# Designing a nanobody against a bacterial response regulator

The target was a bacterial response regulator transcription factor, possibly just one domain of it.

Target sequence: MTRLLLLDDERVNGELLKLSLEMDGYTVTLCPGLSHARAAITADVSAFIIDHYLGQGETGLELLQEIRQGQTAAAPDSFVIVTSGDDRREEEALASGANMFLLKPFSPLKLSESIHQHLASSS

Starting nanobody, numbered sequentially along the chain: QVQLQESGGGLVQAGGSLRLSCAASGRTISTYPVGWFRQAPGKEREFVAAIMGNNVLMKYVDSVKGRFTISRDNSKNTVYLEMNSLKPEDTAVYYCGAEEEPLGRMTDEEYYDYWGQGTQVTVSS

Folding the sequences together gives this model.
């Protein structure tokens, strides 16, 4: 069972993406904010999809940095995709250690394929 | 469009140190994962070390952990491999590569899109 964590403060958008990923066979934990995500991380999360803007001056890059620094239950080399509606955030996300950046709106198919390719490379 | 050039190889006695550089030209690679691979005579190319982000995530093959350090200086568009406590087993041609679309785990050469020409490292006993 492949478990994903989705950090997205836009509830309707997050639930639609969760449904799409679950139709592809993933188990998705949808987190509306950093506090929920921090509490929900387990060592069995296979990939993270993190929205850059979370409101209230918070960014998903905070969680990314915590993962990379070994400050969570997740492996520091976990596969992390950062999403944003602002393409100017791509360089910052990748420099902070994201594996990928996806500009919104993006194809759920491309997202699912990217996760699948990464998981296949881990054998 | 991206060209990678390794430098810093040479002949060194066992226990010695070398610092390899992977300089990029044409386009910046500041956001790309960069990896070092090596190929000894008669062997397949093997993963050595890789870096993702601005000195954020570094991976090493077990045989070099504690001896080799990978780092990145984005102001110079260059990645370094600092090799200490060198052993004859480290003798190889060292190649740097960059992964434009980082879908792999950084250790798989098949996901690297750009490669340098290699630099020879020879460690004498």
């Amino acid at each position: 069972m492949t478990r994903l964590l989705l950090l997205d403060d836009e509830r309707v958008n997050g639930e639609l993406l969760k449904l799409s990923l679950e139709m592809d066979g993933y188990t998705v934990t949808l987190c509306p904010g950093l506090s929920h995500a921090r509490a929900a991380i387990t060592a069995d999360v296979s990939a993270f999809i993190i929205d850059h803007y979370l409101g209230q001056g918070e960014t998903g890059l905070e969680l990314l940095q915590e993962i990379r620094q070994g400050q969570t239950a997740a492996a520091p080399d976990s596969f992390v995709i950062v999403t944003s509606g602002d393409d100017r955030r791509e360089e910052e996300a990748l420099a902070s250690g994201a594996n990928m950046f996806l500009l919104k709106p993006f194809s759920p198919l491309k997202l699912s394929e990217s996760i699948h390719q990464h998981l296949a490379s881990s054998s | 469009q991206v060209q990678l050039q390794e430098s810093g190889g040479g002949l060194v006695q066992a226990g010695g140190s070398l610092r390899l550089s992977c300089a990029a030209s044409g386009r910046t690679i500041s956001t790309y994962p960069v990896g070092w691979f090596r190929q000894a005579p008669g062997k397949e190319r093997e993963f050595v070390a890789a870096i993702m982000g601005n000195n954020v995530l570094m991976k090493y093959v077990d045989s070099v952990k504690g001896r080799f350090t990978i780092s990145r200086d984005n102001s110079k568009n260059t990645v370094y491999l600092e090799m200490n406590s060198l052993k004859p087993e480290d003798t190889a041609v060292y190649y740097c590569g960059a992964e434009e679309e980082p879908l792999g785990r950084m250790t798989d050469e098949e996901y690297y899109d750009y490669w340098g020409q290699g630099t020879q490292v020879t460690v004498s006993s």

Every structure and every change in binding described here came from computation rather than measurement.

## 1. E101->R

We begin in the binder's CDR3, where E101->R was predicted to favor binding. Neither the glutamate nor the arginine held a steady contact with the target, so the contacts did not explain the gain. Charge may have mattered, since the target carries the acidic E90 and E91 in this region. This design became the baseline, the best so far, on which the next substitution was made.

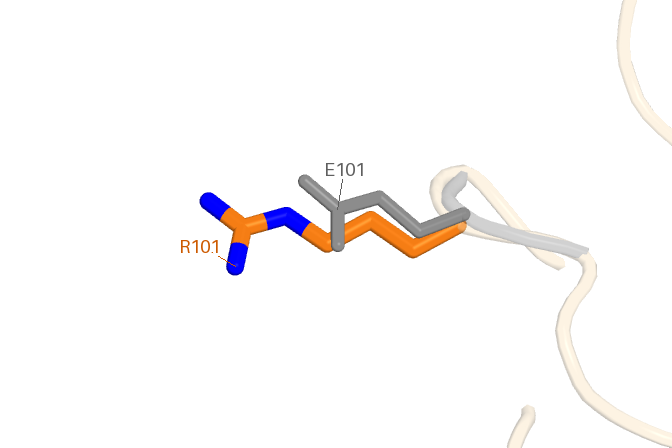
E101->R, with no target residue near enough to draw; close-ups show the old side chain in gray, the new one in orange and target residues in blue. Here and below, any dashes link polar atoms that lie close in one sampled model; only those that persist from model to model count as bonds in the text.

## 2. P102->N

Next door, P102->N left the binder's predicted binding about the same. Proline had rested against the target's N99. Asparagine kept that contact and added hydrogen bonds to the target's loop at A98 and N99. But look at what went missing: the binder's T31, L103 and R105 lost contact with the target's E91, S114 and H118, respectively. Those losses may have cancelled the gain, and the baseline stayed as it was.

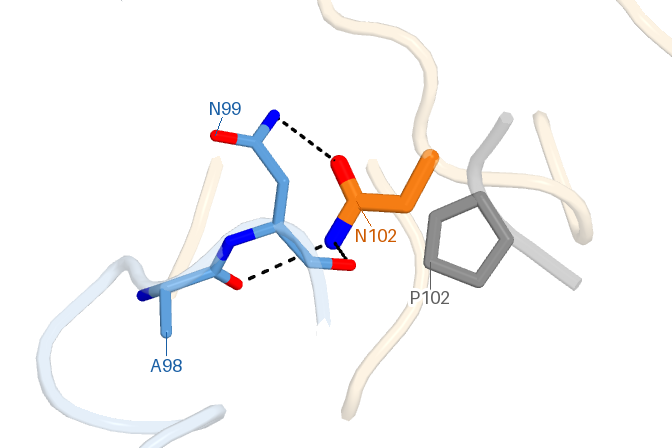
P102->N beside the target's A98 and N99.

## 3. P102->L + Y111->Q

The modeled complex suggested that P102->L + Y111->Q, both in CDR3, tightened binding relative to the baseline. Where proline had simply leaned on the target's N99, leucine hydrogen-bonded to it through its own backbone. Remember that proline has no backbone NH to donate, while leucine does.

At binder position 111, tyrosine had lain against the target's S121, which glutamine only grazed. The binder's L103 and R105 also lost contact with the target's S114 and H118, respectively. This design alone could not tell us which substitution helped, and both went into the new baseline.

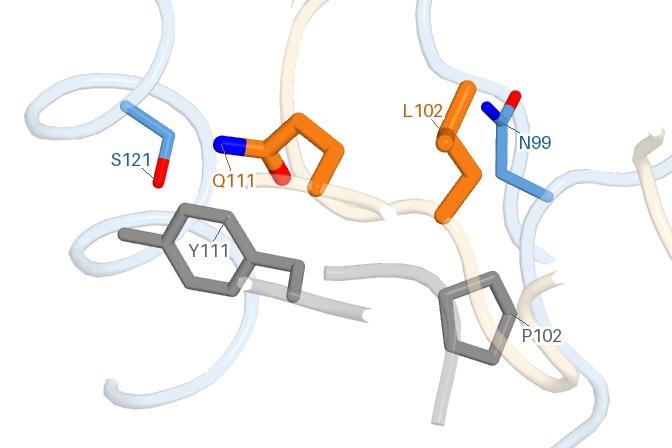
P102->L + Y111->Q with the target's N99 and S121.

## 4. L102->K

With L102->K in place, predicted binding was weaker than for the baseline. The backbone hydrogen bond to the target's N99 disappeared, and lysine only brushed N99 and M100. The binder's neighboring L103 lost both its contact with the target's F79 and its backbone hydrogen bond to H118, while L57 left the target's P76.

New contacts from the binder's V56 and K59, to the target's G97 and D77, did not make up for this. Lysine has a backbone NH too, so that alone was evidently insufficient; its flexible, charged side chain may have unsettled the loop. Leucine stayed.

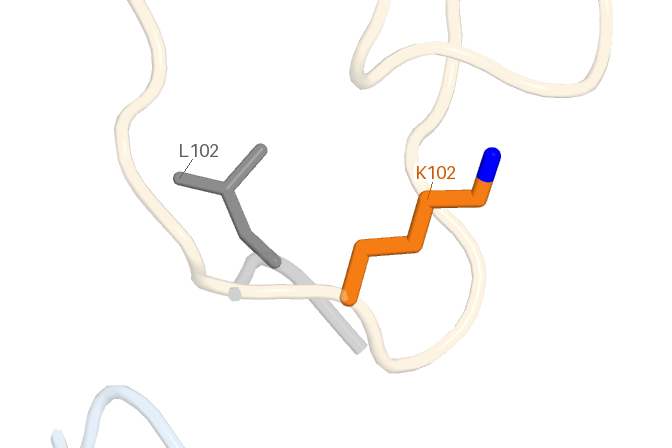
L102->K, with the old binder laid onto the new pose and no target residue near enough to draw.

## 5. L102->P

Once L102->P was made, the binder was expected to grip the target more loosely than the baseline did. Proline again sat against the target's N99, without the backbone hydrogen bond. The binder's M52 also lost the target's G97, and its L103 lost F79.

Notice that this restored the original proline while keeping the binder's Q111. It therefore suggested that leucine had contributed in design 3, though it did not isolate the glutamine's effect. We kept L102.

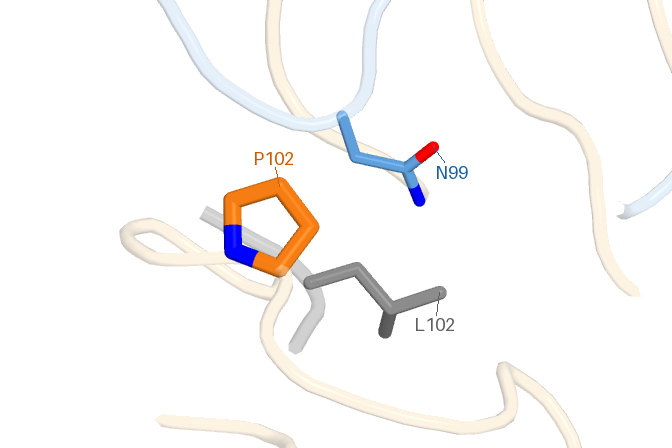
L102->P next to the target's N99.

## 6. L57->I

Now to CDR2, where L57->I weakened the modeled complex greatly. Leucine had reached the target's R68, on a helix, and P76 and D77, in a loop. Isoleucine kept only R68. The binder's V56 picked up the target's G97, but M52 lost it, and L102 lost its hydrogen bond to the target's N99.

Why would an isomer matter so much? Isoleucine branches closer to the backbone, which probably gave it the wrong shape to reach that loop. The baseline kept leucine.

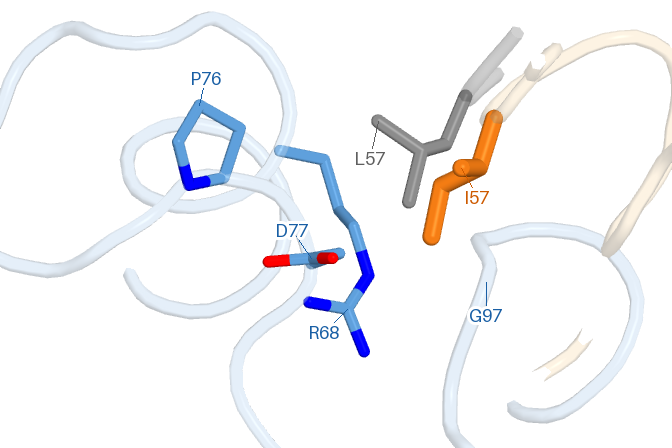
L57->I among the target's R68, P76, D77 and G97.

## 7. G53->V

For G53->V, also in CDR2, the prediction was strongly unfavorable. Glycine had lain just within reach of the target's L94, A95 and G97, where a helix runs into a loop. With valine, no reliable binding arrangement emerged, so there were no new contacts to inspect. There may have been no room for a side chain, or CDR2 may have needed a backbone shape that glycine adopts easily. Glycine stayed.

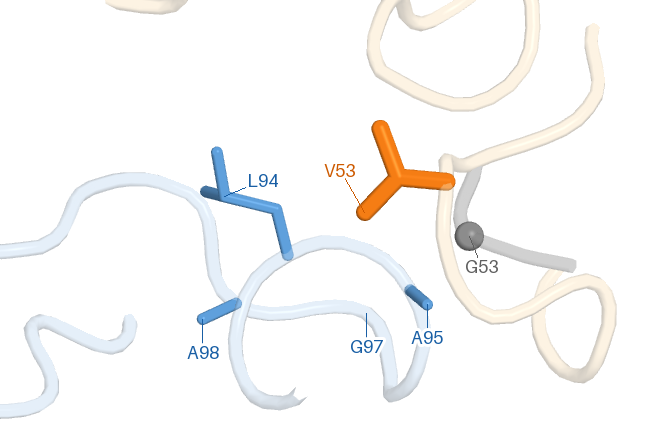
G53->V laid onto the earlier design's pose, near the target's L94, A95, G97 and A98.

## 8. G53->D

At the same position, G53->D made the binder's predicted binding far worse. Again the model could not place the nanobody with confidence, whereas glycine had allowed a close approach to the target's L94, A95 and G97. A hydrophobic side chain and a charged one had now fared alike, pointing to space or backbone geometry as the likely constraint. The baseline was unchanged.

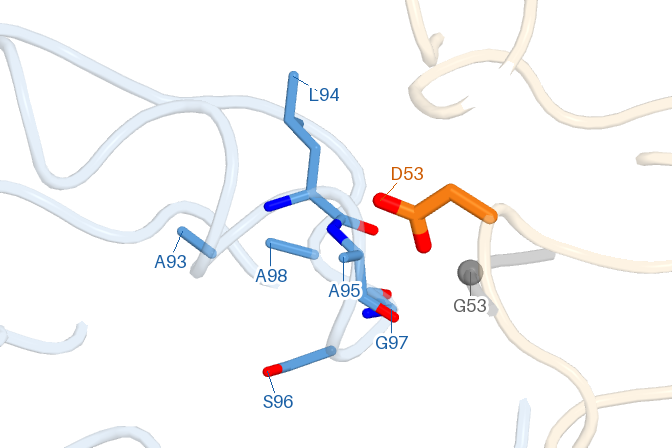
G53->D laid onto the earlier design's pose, alongside the target's stretch from A93 to A98.

## 9. M52->I

The model suggested that M52->I, one step back along CDR2, loosened binding relative to the baseline. Methionine had spanned the target's G97 and N99, while isoleucine touched only G97. The longer, more flexible side chain seemed better able to lie along this loop, and we kept it.

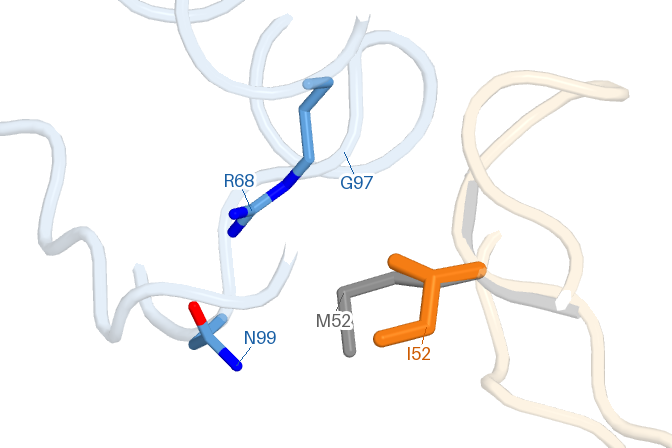
M52->I with the target's R68, G97 and N99.

## 10. S30->R + L103->A

With S30->R + L103->A in place, computed binding was far weaker than for the baseline. In CDR1, serine had only skimmed the target's E91, and arginine formed a salt bridge with it. In CDR3, alanine kept the backbone hydrogen bond to the target's H118 but gave up leucine's contacts with F79 and Q117.

The lost packing was the likelier culprit, although the pairing prevented a firm assignment. Whatever the salt bridge offered was not enough, and neither substitution was carried forward.

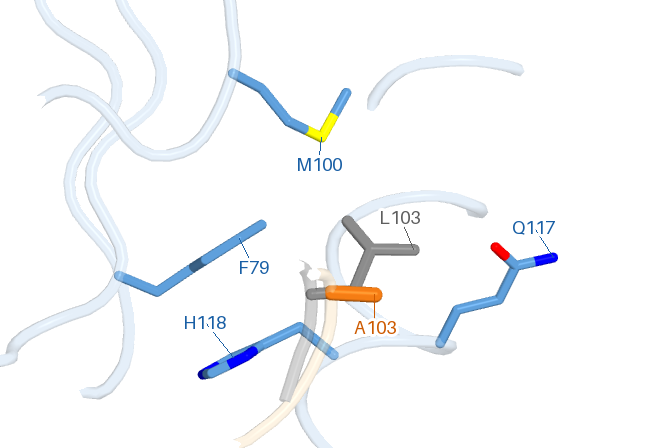
L103->A facing the target's F79, M100, Q117 and H118.

## 11. R101->S + D108->N

Once R101->S + D108->N were made in CDR3, the binder was predicted to hold the target less tightly. In this baseline, arginine had lightly touched the target's N99 and M100; serine grazed only N99. At binder position 108, aspartate and asparagine both just brushed the target's S121.

Such faint contacts explained little. Losing arginine's length or charge may have mattered, but we could not separate that from the other substitution. Both were dropped.

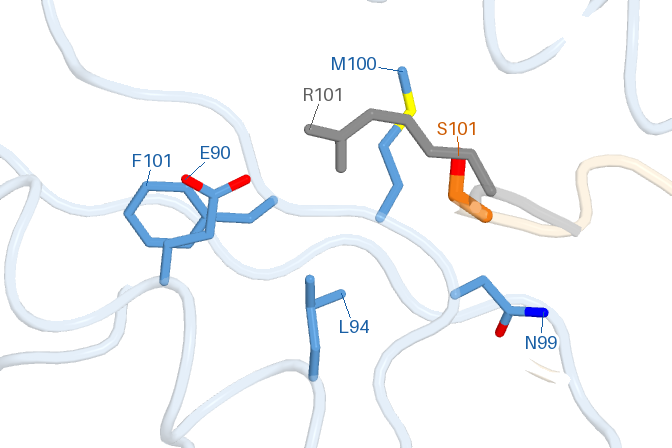
R101->S near the target's E90, L94, N99, M100 and F101.

## 12. L57->R

Owing to L57->R, the predicted complex weakened sharply. Leucine had fitted against the target's R68, P76 and D77, and with arginine no trustworthy arrangement was found. You might have hoped for a salt bridge to the target's D77, but its positively charged R68 was close by too. Repulsion or sheer length could have spoiled the fit. Leucine remained.

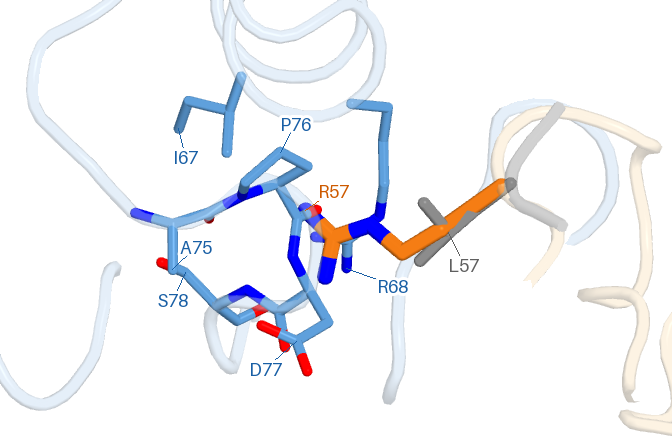
L57->R laid onto the earlier design's pose, among the target's I67, R68, A75, P76, D77 and S78.

## 13. R101->Y

For R101->Y in CDR3, the predicted effect on binding was favorable. Arginine had only skimmed the target's N99 and M100. Tyrosine settled against the target's L94, on a helix, and M100, on a strand, and hydrogen-bonded to E90. That chemistry plausibly suited the site, offering a ring for the hydrophobic surface and a hydroxyl for the acid beside it.

The binder's L102 also gained a backbone-to-backbone hydrogen bond with the target's N99. One possible cost appeared, as the binder's E100 came close to the like-charged E90 of the target. This design became the baseline.

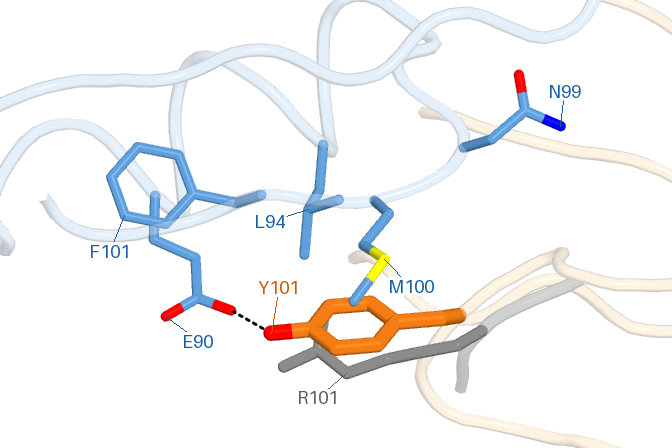
R101->Y with the target's E90, L94, N99, M100 and F101.

## 14. L103->S

L103->S made the binder far worse at binding the target, according to the prediction. Leucine had nestled against the target's F79, M100 and Q117, with its backbone hydrogen-bonded to H118. The small, polar serine left the model without a dependable placement for the binder. Because this substitution came alone, it supported our reading of design 10: leucine's hydrophobic bulk probably anchored CDR3. We kept it.

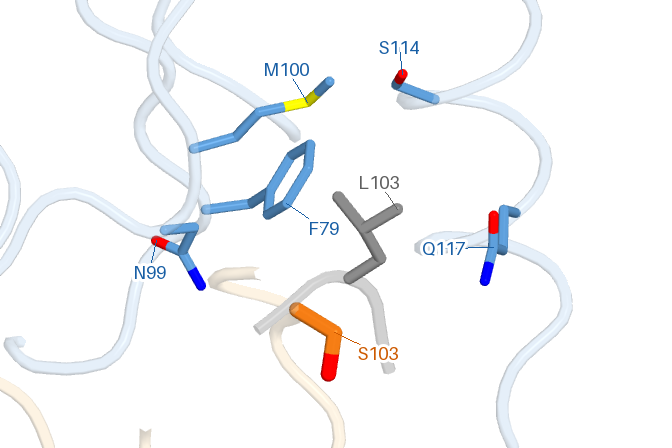
L103->S laid onto the earlier design's pose, near the target's F79, N99, M100, S114 and Q117.

## 15. L57->F

The modeled complex suggested that L57->F loosened binding compared with the baseline. In this baseline, leucine touched the target's P76 and D77. Phenylalanine kept both and added R68, but the binder's M52 lost the target's G97. The larger ring may have nudged CDR2 out of place, so reaching more of the target brought no benefit. Leucine stayed.

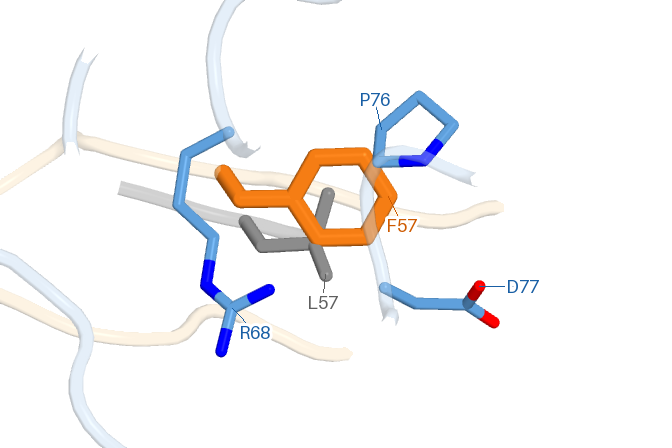
L57->F against the target's R68, P76 and D77.

## What the predictions favored

The best design overall was design 13, carrying E101->Y + P102->L + Y111->Q relative to the start. Its predicted binding was far better than the starting nanobody's, and its interface was modeled with confidence.

Final sequence: QVQLQESGGGLVQAGGSLRLSCAASGRTISTYPVGWFRQAPGKEREFVAAIMGNNVLMKYVDSVKGRFTISRDNSKNTVYLEMNSLKPEDTAVYYCGAEEYLLGRMTDEEQYDYWGQGTQVTVSS

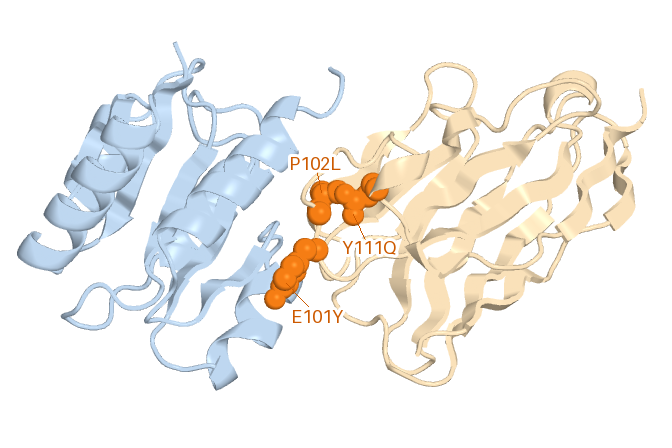
The whole final complex, with the target in pale blue, the binder in pale orange and the side chains that differ from the start as orange spheres.

So what did this target want? In CDR3, the predictions favored tyrosine at 101, covering the target's L94 and M100 while hydrogen-bonding to E90. They favored leucine at 102, with its backbone bonded to the target's N99, and leucine at 103, against F79, M100 and Q117. Glutamine at 111 was carried along without separate evidence of a benefit.

In CDR2, they favored flexible methionine at 52, glycine at 53 and leucine at 57, beside the target's P76 and D77. Other modeled contacts were never tested by substitution: the binder's T31, N54 and V56 along the target's stretch from E91 to G97, K59 in a salt bridge with D77, and R105 against S122.

Finally, the predictions argued against isoleucine at binder position 52, adding a side chain at 53, changing the shape or charge of 57, glutamate at 101, proline or lysine at 102, and shrinking 103. They favored new polar contacts where the surrounding hydrophobic fit was preserved.